Q: The target is a DUF4402 domain-containing protein from Alkalilimnicola ehrlichii, possibly a single domain of it, with this sequence: MTKQAMHATRHTRPHTIRIRHAILAASLLMAPPAAAELTLTNTRSLAFGAFAPGNSSGSAILTPGSTRTCLGTVTCIGSTYHSASFLLEGEPASSYSLHLPEEAIMTNENNDTLLVDDLTHNAPGALDSTGTQTFNVGATLHISGSQPAGSYSGNIEITVEYE

The binder is a nanobody, numbered sequentially along its chain, and it starts as: QVQLQESGGGLVQAGDSLRLSCTTSGSTSSIRAVGWFRQAPGEEREFGASIFRKGAANYADSVKGRFTISRDNAKNTVYLQMNSLKAEDTAVYYCAAVDNDLPVSPGDYDYWGQGTQVTVSS

Predicted structure:
């Protein structure tokens, strides 16, 4: 099971939300002894960047290609954001299934929450002829109009298994 | 309206496990998150764990790794599995629910149960 790190940064004035980098852990479902072990490595954590909340709720969509779009009254701030990146290693040319949770949360030190959903990925579903595959993961971050300021972080559990 | 009822509290020894249940009734389809809070004598009520509609869970640092929150939507029940209990876990445990779309803090919980006592002797 791989936890996807989510990162955002706080901006100081006046109602700035920073979402901080967090560590991702992988979980693998072991195949029968005939196949190479799947190894999933997080090579870049998901970072939504920084935001100024508006008068009402909004969202930030971050694609696997690292494009960020703010919707609603939320304002995207700065240019420090990116999708998560992963390296998968295992049996050459083998098919795999990638499982993402339907939702996740990020919290600050006061346990205020941000909801993350609509996780997306560009994994092709098979390892290449050398037994490797890279892919990216994006998601949608939901921000309340009354969202407390601070640095938010969280984890997303990602699982990969042979088909 | 949402009503909540806790059960499963009791007296246990340090190191034991205990599972609390929170049964919800009323307008349960509108519930976005259920949380467990606890209050020790003379202390303020503190956040323990929460679970959102689609299974995302959050834990206070003091219980992370020892407590697991889960839900059974068919039974309208949220469970708190408490393992490796310590004397400092002694408290009245409350379940709480919020029916708005995006709870942002522990103070946003609108509906509360009556509480169930958990006592951990050493």
């Amino acid at each position: 099971m791989t936890k996807q790190a989510m990162h955002a940064t706080r901006h100081t004035r006046p109602h700035t939300i920073r979402i901080r980098h967090a560590i991702l852990a992988a979980s693998l479902l072991m195949a029968p002894p005939a196949a190479a072990e799947l190894t999933l490595t997080n090579t870049r954590s998901l970072a939504f960047g920084a935001f100024a909340p508006g008068n009402s709720s909004g969202s930030a969509i971050l694609t696997p290609g690292s494009t960020r779009t703010c919707l609603g009254t939320v304002t995207c701030i700065g240019s420090t954001y990116h999708s998560a990146s992963f390296l998968l290693e295992g049996e050459p040319a083998s098919s795999y299934s990638l499982h993402l949770p339907e939702e996740a949360i990020m919290t600050n030190e006061n346990n205020d929450t941000l909801l993350v959903d609509d996780l997306t990925h560009n994994a092709p579903g098979a390892l290449d002829s050398t037994g490797t595959q890279t892919f990216n993961v994006g998601a949608t971050l939901h921000i309340s109009g009354s969202q407390p300021a601070g640095s938010y972080s969280g984890n997303i559990e990602i699982t990969v298994e042979y088909e | 309206q949402v009503q909540l009822q806790e059960s499963g509290g009791g007296l246990v020894q340090a190191g034991d496990s205990l599972r609390l249940s929170c049964t919800t009734s009323g307008s349960t389809s509108s519930i976005r998150a259920v949380g467990w809070f606890r209050q020790a004598p003379g202390e303020e009520r503190e956040f323990g764990a929460s679970i959102f509609r689609k299974g995302a869970a959050n834990y206070a640092d003091s219980v992370k790794g020892r407590f697991t929150i889960s839900r059974d939507n068919a039974k309208n029940t949220v469970y708190l599995q408490m393992n490796s209990l310590k004397a400092e876990d002694t408290a009245v445990y409350y379940c709480a629910a919020v029916d708005n779309d995006l709870p942002v803090s522990p103070g946003d919980y609108d509906y509360w149960g009556q509480g169930t006592q958990v006592t951990v002797s050493s």

Where do the two meet?

A: The structures and binding effects described here may be plausible, but all are computed and none is measured. The target's site comprises strand residues Ala104, Ile105, Thr107, Asn111, Asp112, Thr113 and Leu115, with loop residues Glu102, Glu103, Asn110 and Ser144 through Pro148. The nanobody's CDR2 covers the stretch from Glu102 to Thr107, its CDR3 runs alongside Asn111 to Thr113, and its framework Phe47 rests against Asn111. Each trial substitutes binder residues in the reference, meaning the best design so far.

Q: What does V104I do in CDR3?

A: Predicted binding is essentially unchanged, so valine stays. Both residues form a backbone-to-backbone hydrogen bond with the target's Thr113 and touch its Pro148. Isoleucine trades contact with the target's Gln147 for Ser144, apparently an even exchange between similar branched side chains.

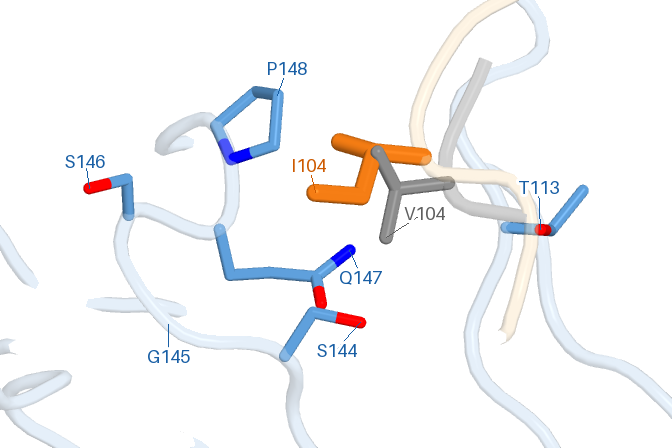
V104I beside target Thr113 and Ser144 to Pro148, with the old side chain gray, the new one orange and target residues blue. Only one of the repeated predictions is pictured each time, with dashes for its possible hydrogen bonds; the text goes by what most predictions agree on, which may be fewer bonds.

Q: What about F52Y together with K54L, in CDR2?

A: The modelled interface deteriorates sharply, and the variant cannot be placed reliably. In the reference, Phe52 lies against the target's Ile105 and Thr113, and Lys54 against its Glu102 and Glu103. The added hydroxyl may fit poorly, or removing a positive charge near the glutamates may be costly. The trial cannot separate the two.

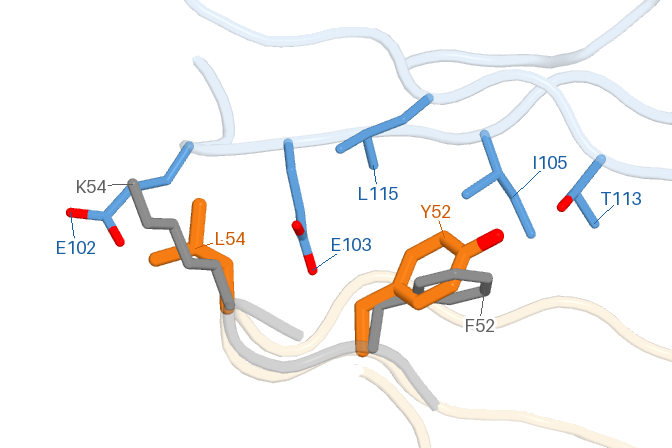
F52Y and K54L overlaid on the reference pose, near target Glu102, Glu103, Ile105, Thr113 and Leu115.

Q: And K54R with G55D, in the same loop?

A: The pair performs about the same in silico and is not kept. Arg54 preserves lysine's contacts, including a backbone hydrogen bond to the target's Glu103, and adds a salt bridge to Glu102. Asp55 only grazes Glu103, losing the backbone hydrogen bond that glycine makes there. A gain and a loss may be cancelling.

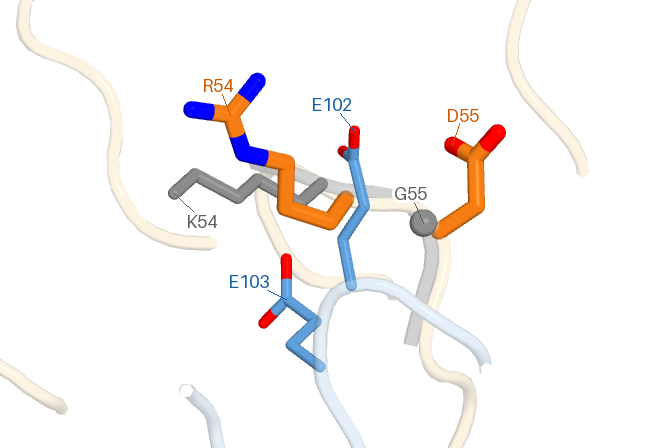
K54R and G55D with target Glu102 and Glu103.

Q: How does N58E fare, further along CDR2?

A: It is predicted to bind far more weakly. Asn58 sits against the target's Ile105 and Thr107, whereas the glutamate variant has no dependable placement. A charge may be hard to accommodate on this partly nonpolar surface, particularly a negative one within an acidic site.

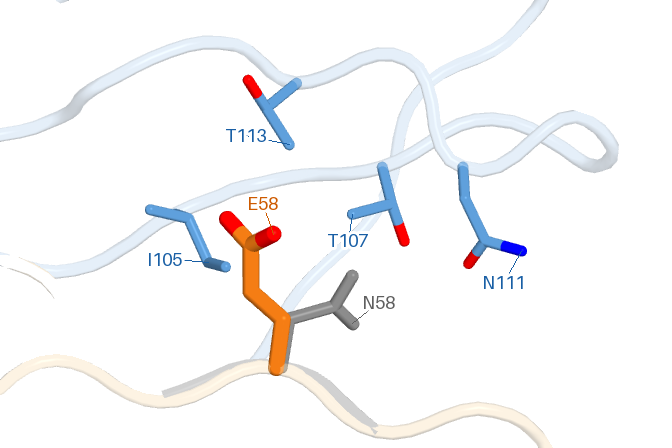
N58E overlaid on the reference pose, near target Ile105, Thr107, Asn111 and Thr113.

Q: What happens with T28I in CDR1 plus N58H in CDR2?

A: The modelled interaction gets stronger, and both substitutions enter the reference. His58 keeps the contacts with the target's Ile105 and Thr107 and also reaches Asn111. Position 28 has no lasting contact as either threonine or isoleucine. That makes the histidine ring the likelier contributor, though neither substitution is tested alone.

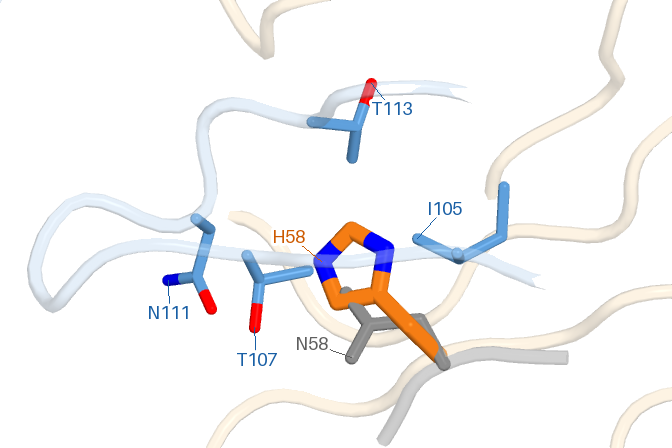
N58H with target Ile105, Thr107, Asn111 and Thr113.

Q: What is the effect of K54F in CDR2?

A: It underperforms in silico, so lysine remains. Phenylalanine still touches the target's Glu102 and Glu103 and keeps the backbone hydrogen bond. Elsewhere, the binder's Ala56 loses contact with target Ala104, and its Ser105 loses a hydrogen bond to target Asp112. A flexible, positive side chain probably suits the glutamates better than a nonpolar ring.

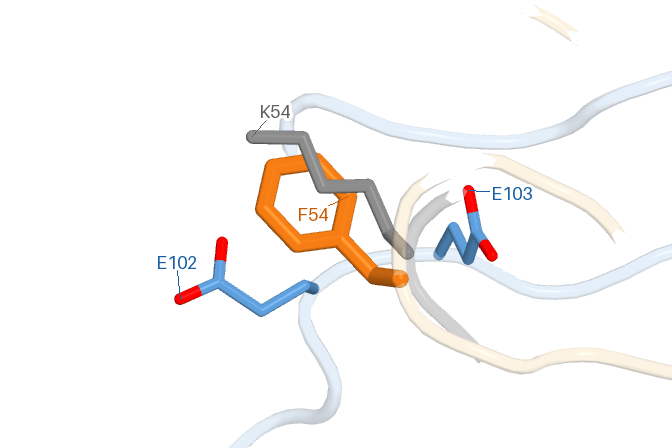
K54F with target Glu102 and Glu103.

Q: And P103G in CDR3?

A: The modelled interface deteriorates greatly. Pro103 only brushes the target's Thr113 here, glycine brushes His142 and Ser144 instead, and the binder's Arg32 gains contact with target Leu115. Such small differences do not explain the loss. Proline restricts the backbone while glycine frees it, so loop shape may be what suffers.

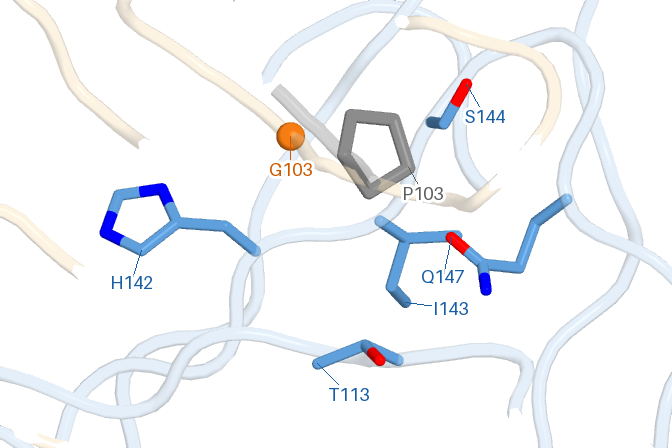
P103G with target Thr113, His142, Ile143, Ser144 and Gln147.

Q: Back in CDR2, what does H58S do?

A: It is predicted to impair binding. Serine retains contact with the target's Ile105 but gives up histidine's contacts with Thr107 and Asn111. It seems too short to span this patch.

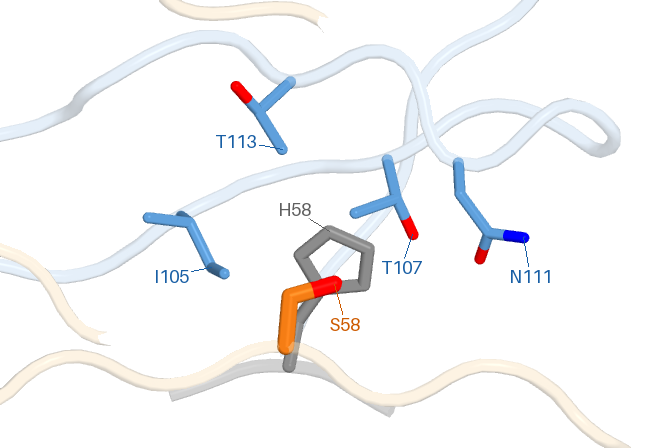
H58S with target Ile105, Thr107, Asn111 and Thr113.

Q: What about H58R?

A: The modelled interaction gets much weaker. Histidine's contacts with the target's Ile105, Thr107 and Asn111 give way to an uncertain binding position. Since glutamate also fares badly, the sign of the charge is unlikely to be the whole story. This spot appears to prefer a medium-sized, largely neutral side chain to a long, charged one.

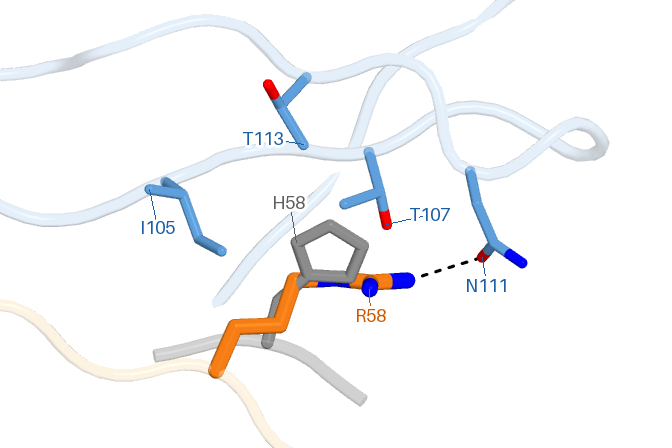
H58R with target Ile105, Thr107, Asn111 and Thr113.

Q: How does A56N turn out, also in CDR2?

A: This variant is predicted to bind far more weakly, with no trustworthy model of the complex. Ala56 nestles against the target's Glu103 to Ile105 and makes a backbone hydrogen bond to Glu103. So close an approach probably leaves no room for asparagine.

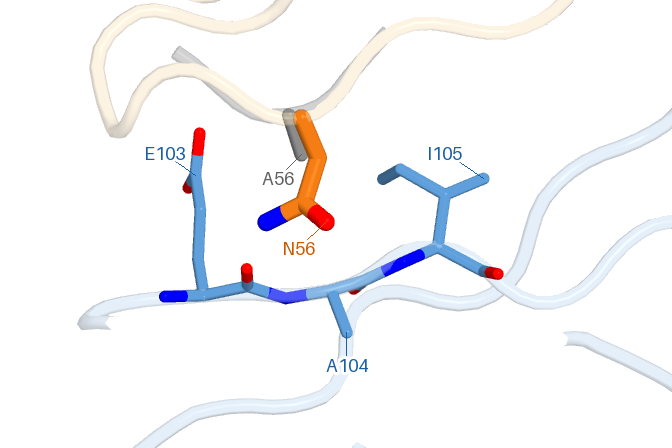
A56N overlaid on the reference pose, near target Glu103, Ala104 and Ile105.

Q: What comes of P106H in CDR3?

A: It underperforms badly in silico. Pro106 rests against the target's Asn111, while histidine finds no consistent contact. The binder's neighbouring Ser105 also loses its hydrogen bond to target Asp112, suggesting that proline both supplies a contact and positions this part of the loop.

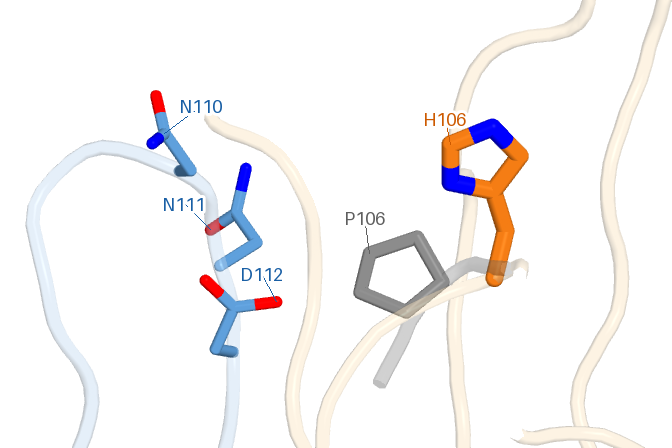
P106H with target Asn110, Asn111 and Asp112.

Q: And A56L in CDR2 combined with V104Y in CDR3?

A: The modelled interface deteriorates severely, leaving the variant's placement unresolved. Both substitutions add bulk where the binder's backbone hydrogen-bonds to the target: Ala56 to Glu103, and Val104 to Thr113. Crowding at 56 would agree with the asparagine result, but either substitution, or both, could be responsible.

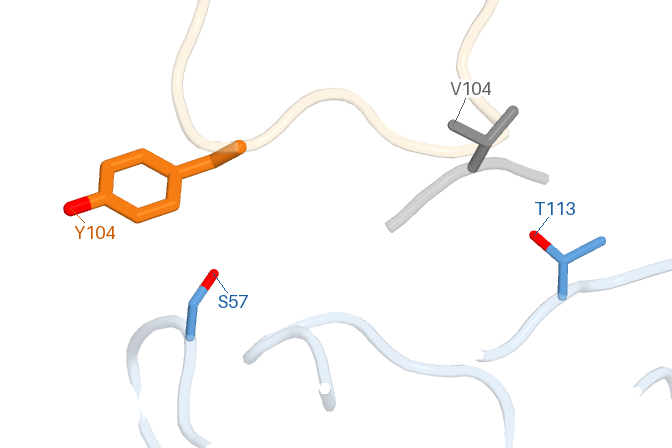
V104Y overlaid on the reference pose, near target Ser57 and Thr113.

Q: What does Y59H do in CDR2?

A: It is predicted to improve binding and joins the reference. Tyr59 makes only glancing contact with the target's Asn111, and histidine has no persistent contact. The binder's Leu102 also loses touch with target His142. These changes do not account for the gain, which may be indirect.

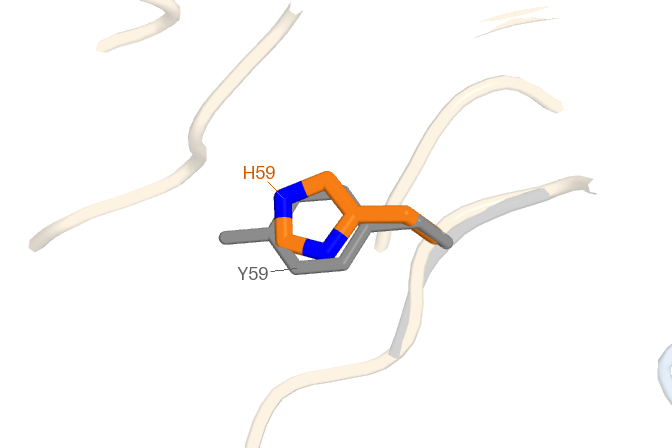
Y59H, with no target residue near enough to be drawn.

Q: What about D108N in CDR3?

A: This variant outperforms the reference in silico and replaces it. Neither residue holds a contact with the target, but others shift. The binder's Phe52 gains target Leu115, and its Pro103 gains Ser144 and Gln147. Meanwhile, its Leu102 leaves Leu115, its Val104 leaves Gln147, and Pro103 loses a backbone hydrogen bond to Thr113. Removing the charge may let CDR3 settle differently or ease repulsion from the acidic site.

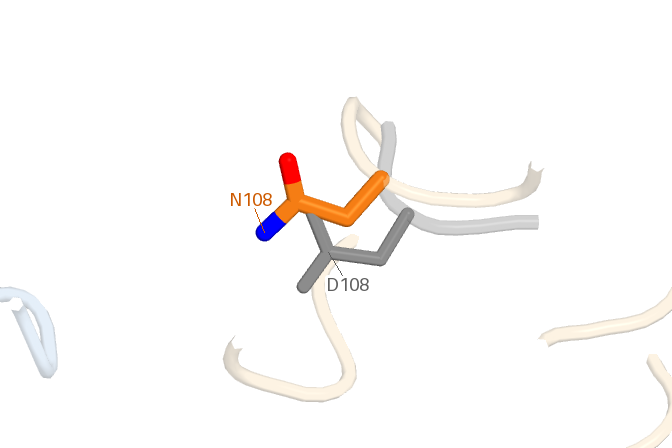
D108N, with no target residue close enough to appear.

Q: How does S105Y fare in CDR3?

A: It is predicted to impair binding greatly. Ser105 touches the target's Asp112 and hydrogen-bonds to it. Tyrosine still touches Asp112 and reaches target Pro148, but the hydrogen bond disappears, as does the contact between the binder's Pro103 and Pro148. The ring probably cannot put its hydroxyl where serine does, and it may displace the loop.

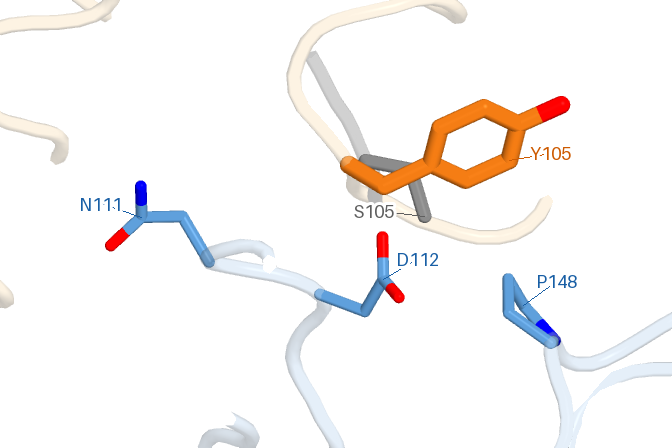
S105Y with target Asn111, Asp112 and Pro148.

Q: And L102K, also in CDR3?

A: The modelled interaction is about as strong as before, so leucine stays. Leu102 skims the target's Ser144, whereas Lys102 makes a backbone hydrogen bond to it, and the binder's Arg32 also hydrogen-bonds to that serine. However, the binder's Val104 loses a backbone hydrogen bond to target Thr113, which may offset those gains.

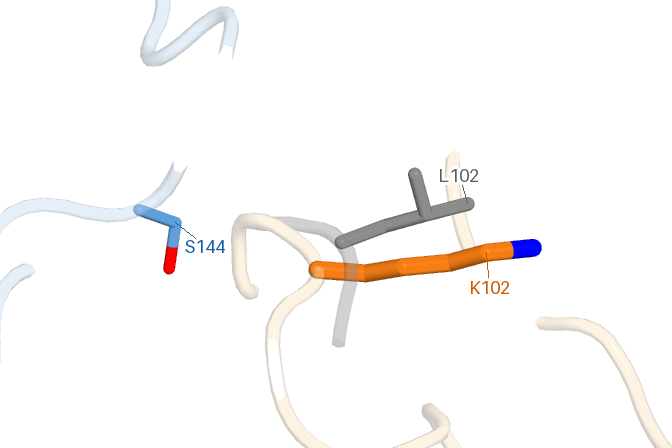
L102K with target Ser144.

Q: Which design comes out best overall?

A: The one carrying T28I, N58H, Y59H and D108N, which is predicted to bind much more tightly than the start and has a confidently modelled interface. Its sequence is: QVQLQESGGGLVQAGDSLRLSCTTSGSISSIRAVGWFRQAPGEEREFGASIFRKGAAHHADSVKGRFTISRDNAKNTVYLQMNSLKAEDTAVYYCAAVDNDLPVSPGNYDYWGQGTQVTVSS

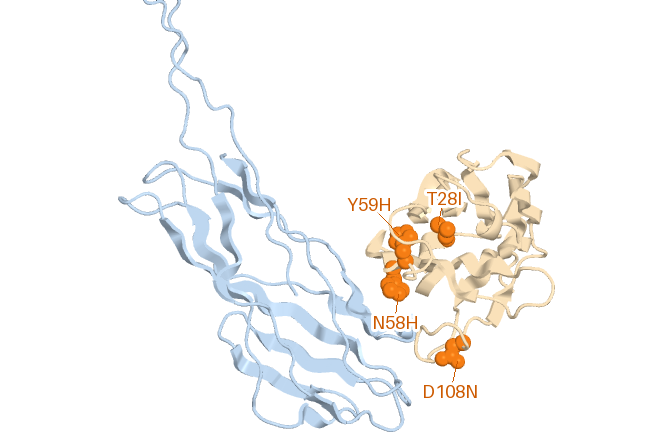
The whole final complex, with the target pale blue, the binder pale orange and side chains that differ from the start as orange spheres.

Q: What does this target want from a binder?

A: In CDR2, the predictions favor a positive residue at 54 beside the target's Glu102 and Glu103, followed by small residues, Gly55 and Ala56, whose backbones hydrogen-bond to Glu103. Phe52 covers the target's Ile105, Thr113 and Leu115, though it is never varied alone. Histidine is the favored residue at 58, spanning the target's Ile105, Thr107 and Asn111 and hydrogen-bonding to Asn111 in the final model. Framework Phe47 also meets Asn111 but is untested.

In CDR3, they favor prolines at 103 and 106, valine or isoleucine at 104 pairing its backbone with the target's Thr113, and a small hydrogen-bonding serine at 105 for the target's Asp112. Position 102 accepts leucine or lysine. Away from direct contact, His59 and Asn108 are favored for reasons that remain uncertain.

The predictions argue against bulk at binder positions 56 and 105, a nonpolar residue at 54, a very short or long charged side chain at 58, and replacing either CDR3 proline.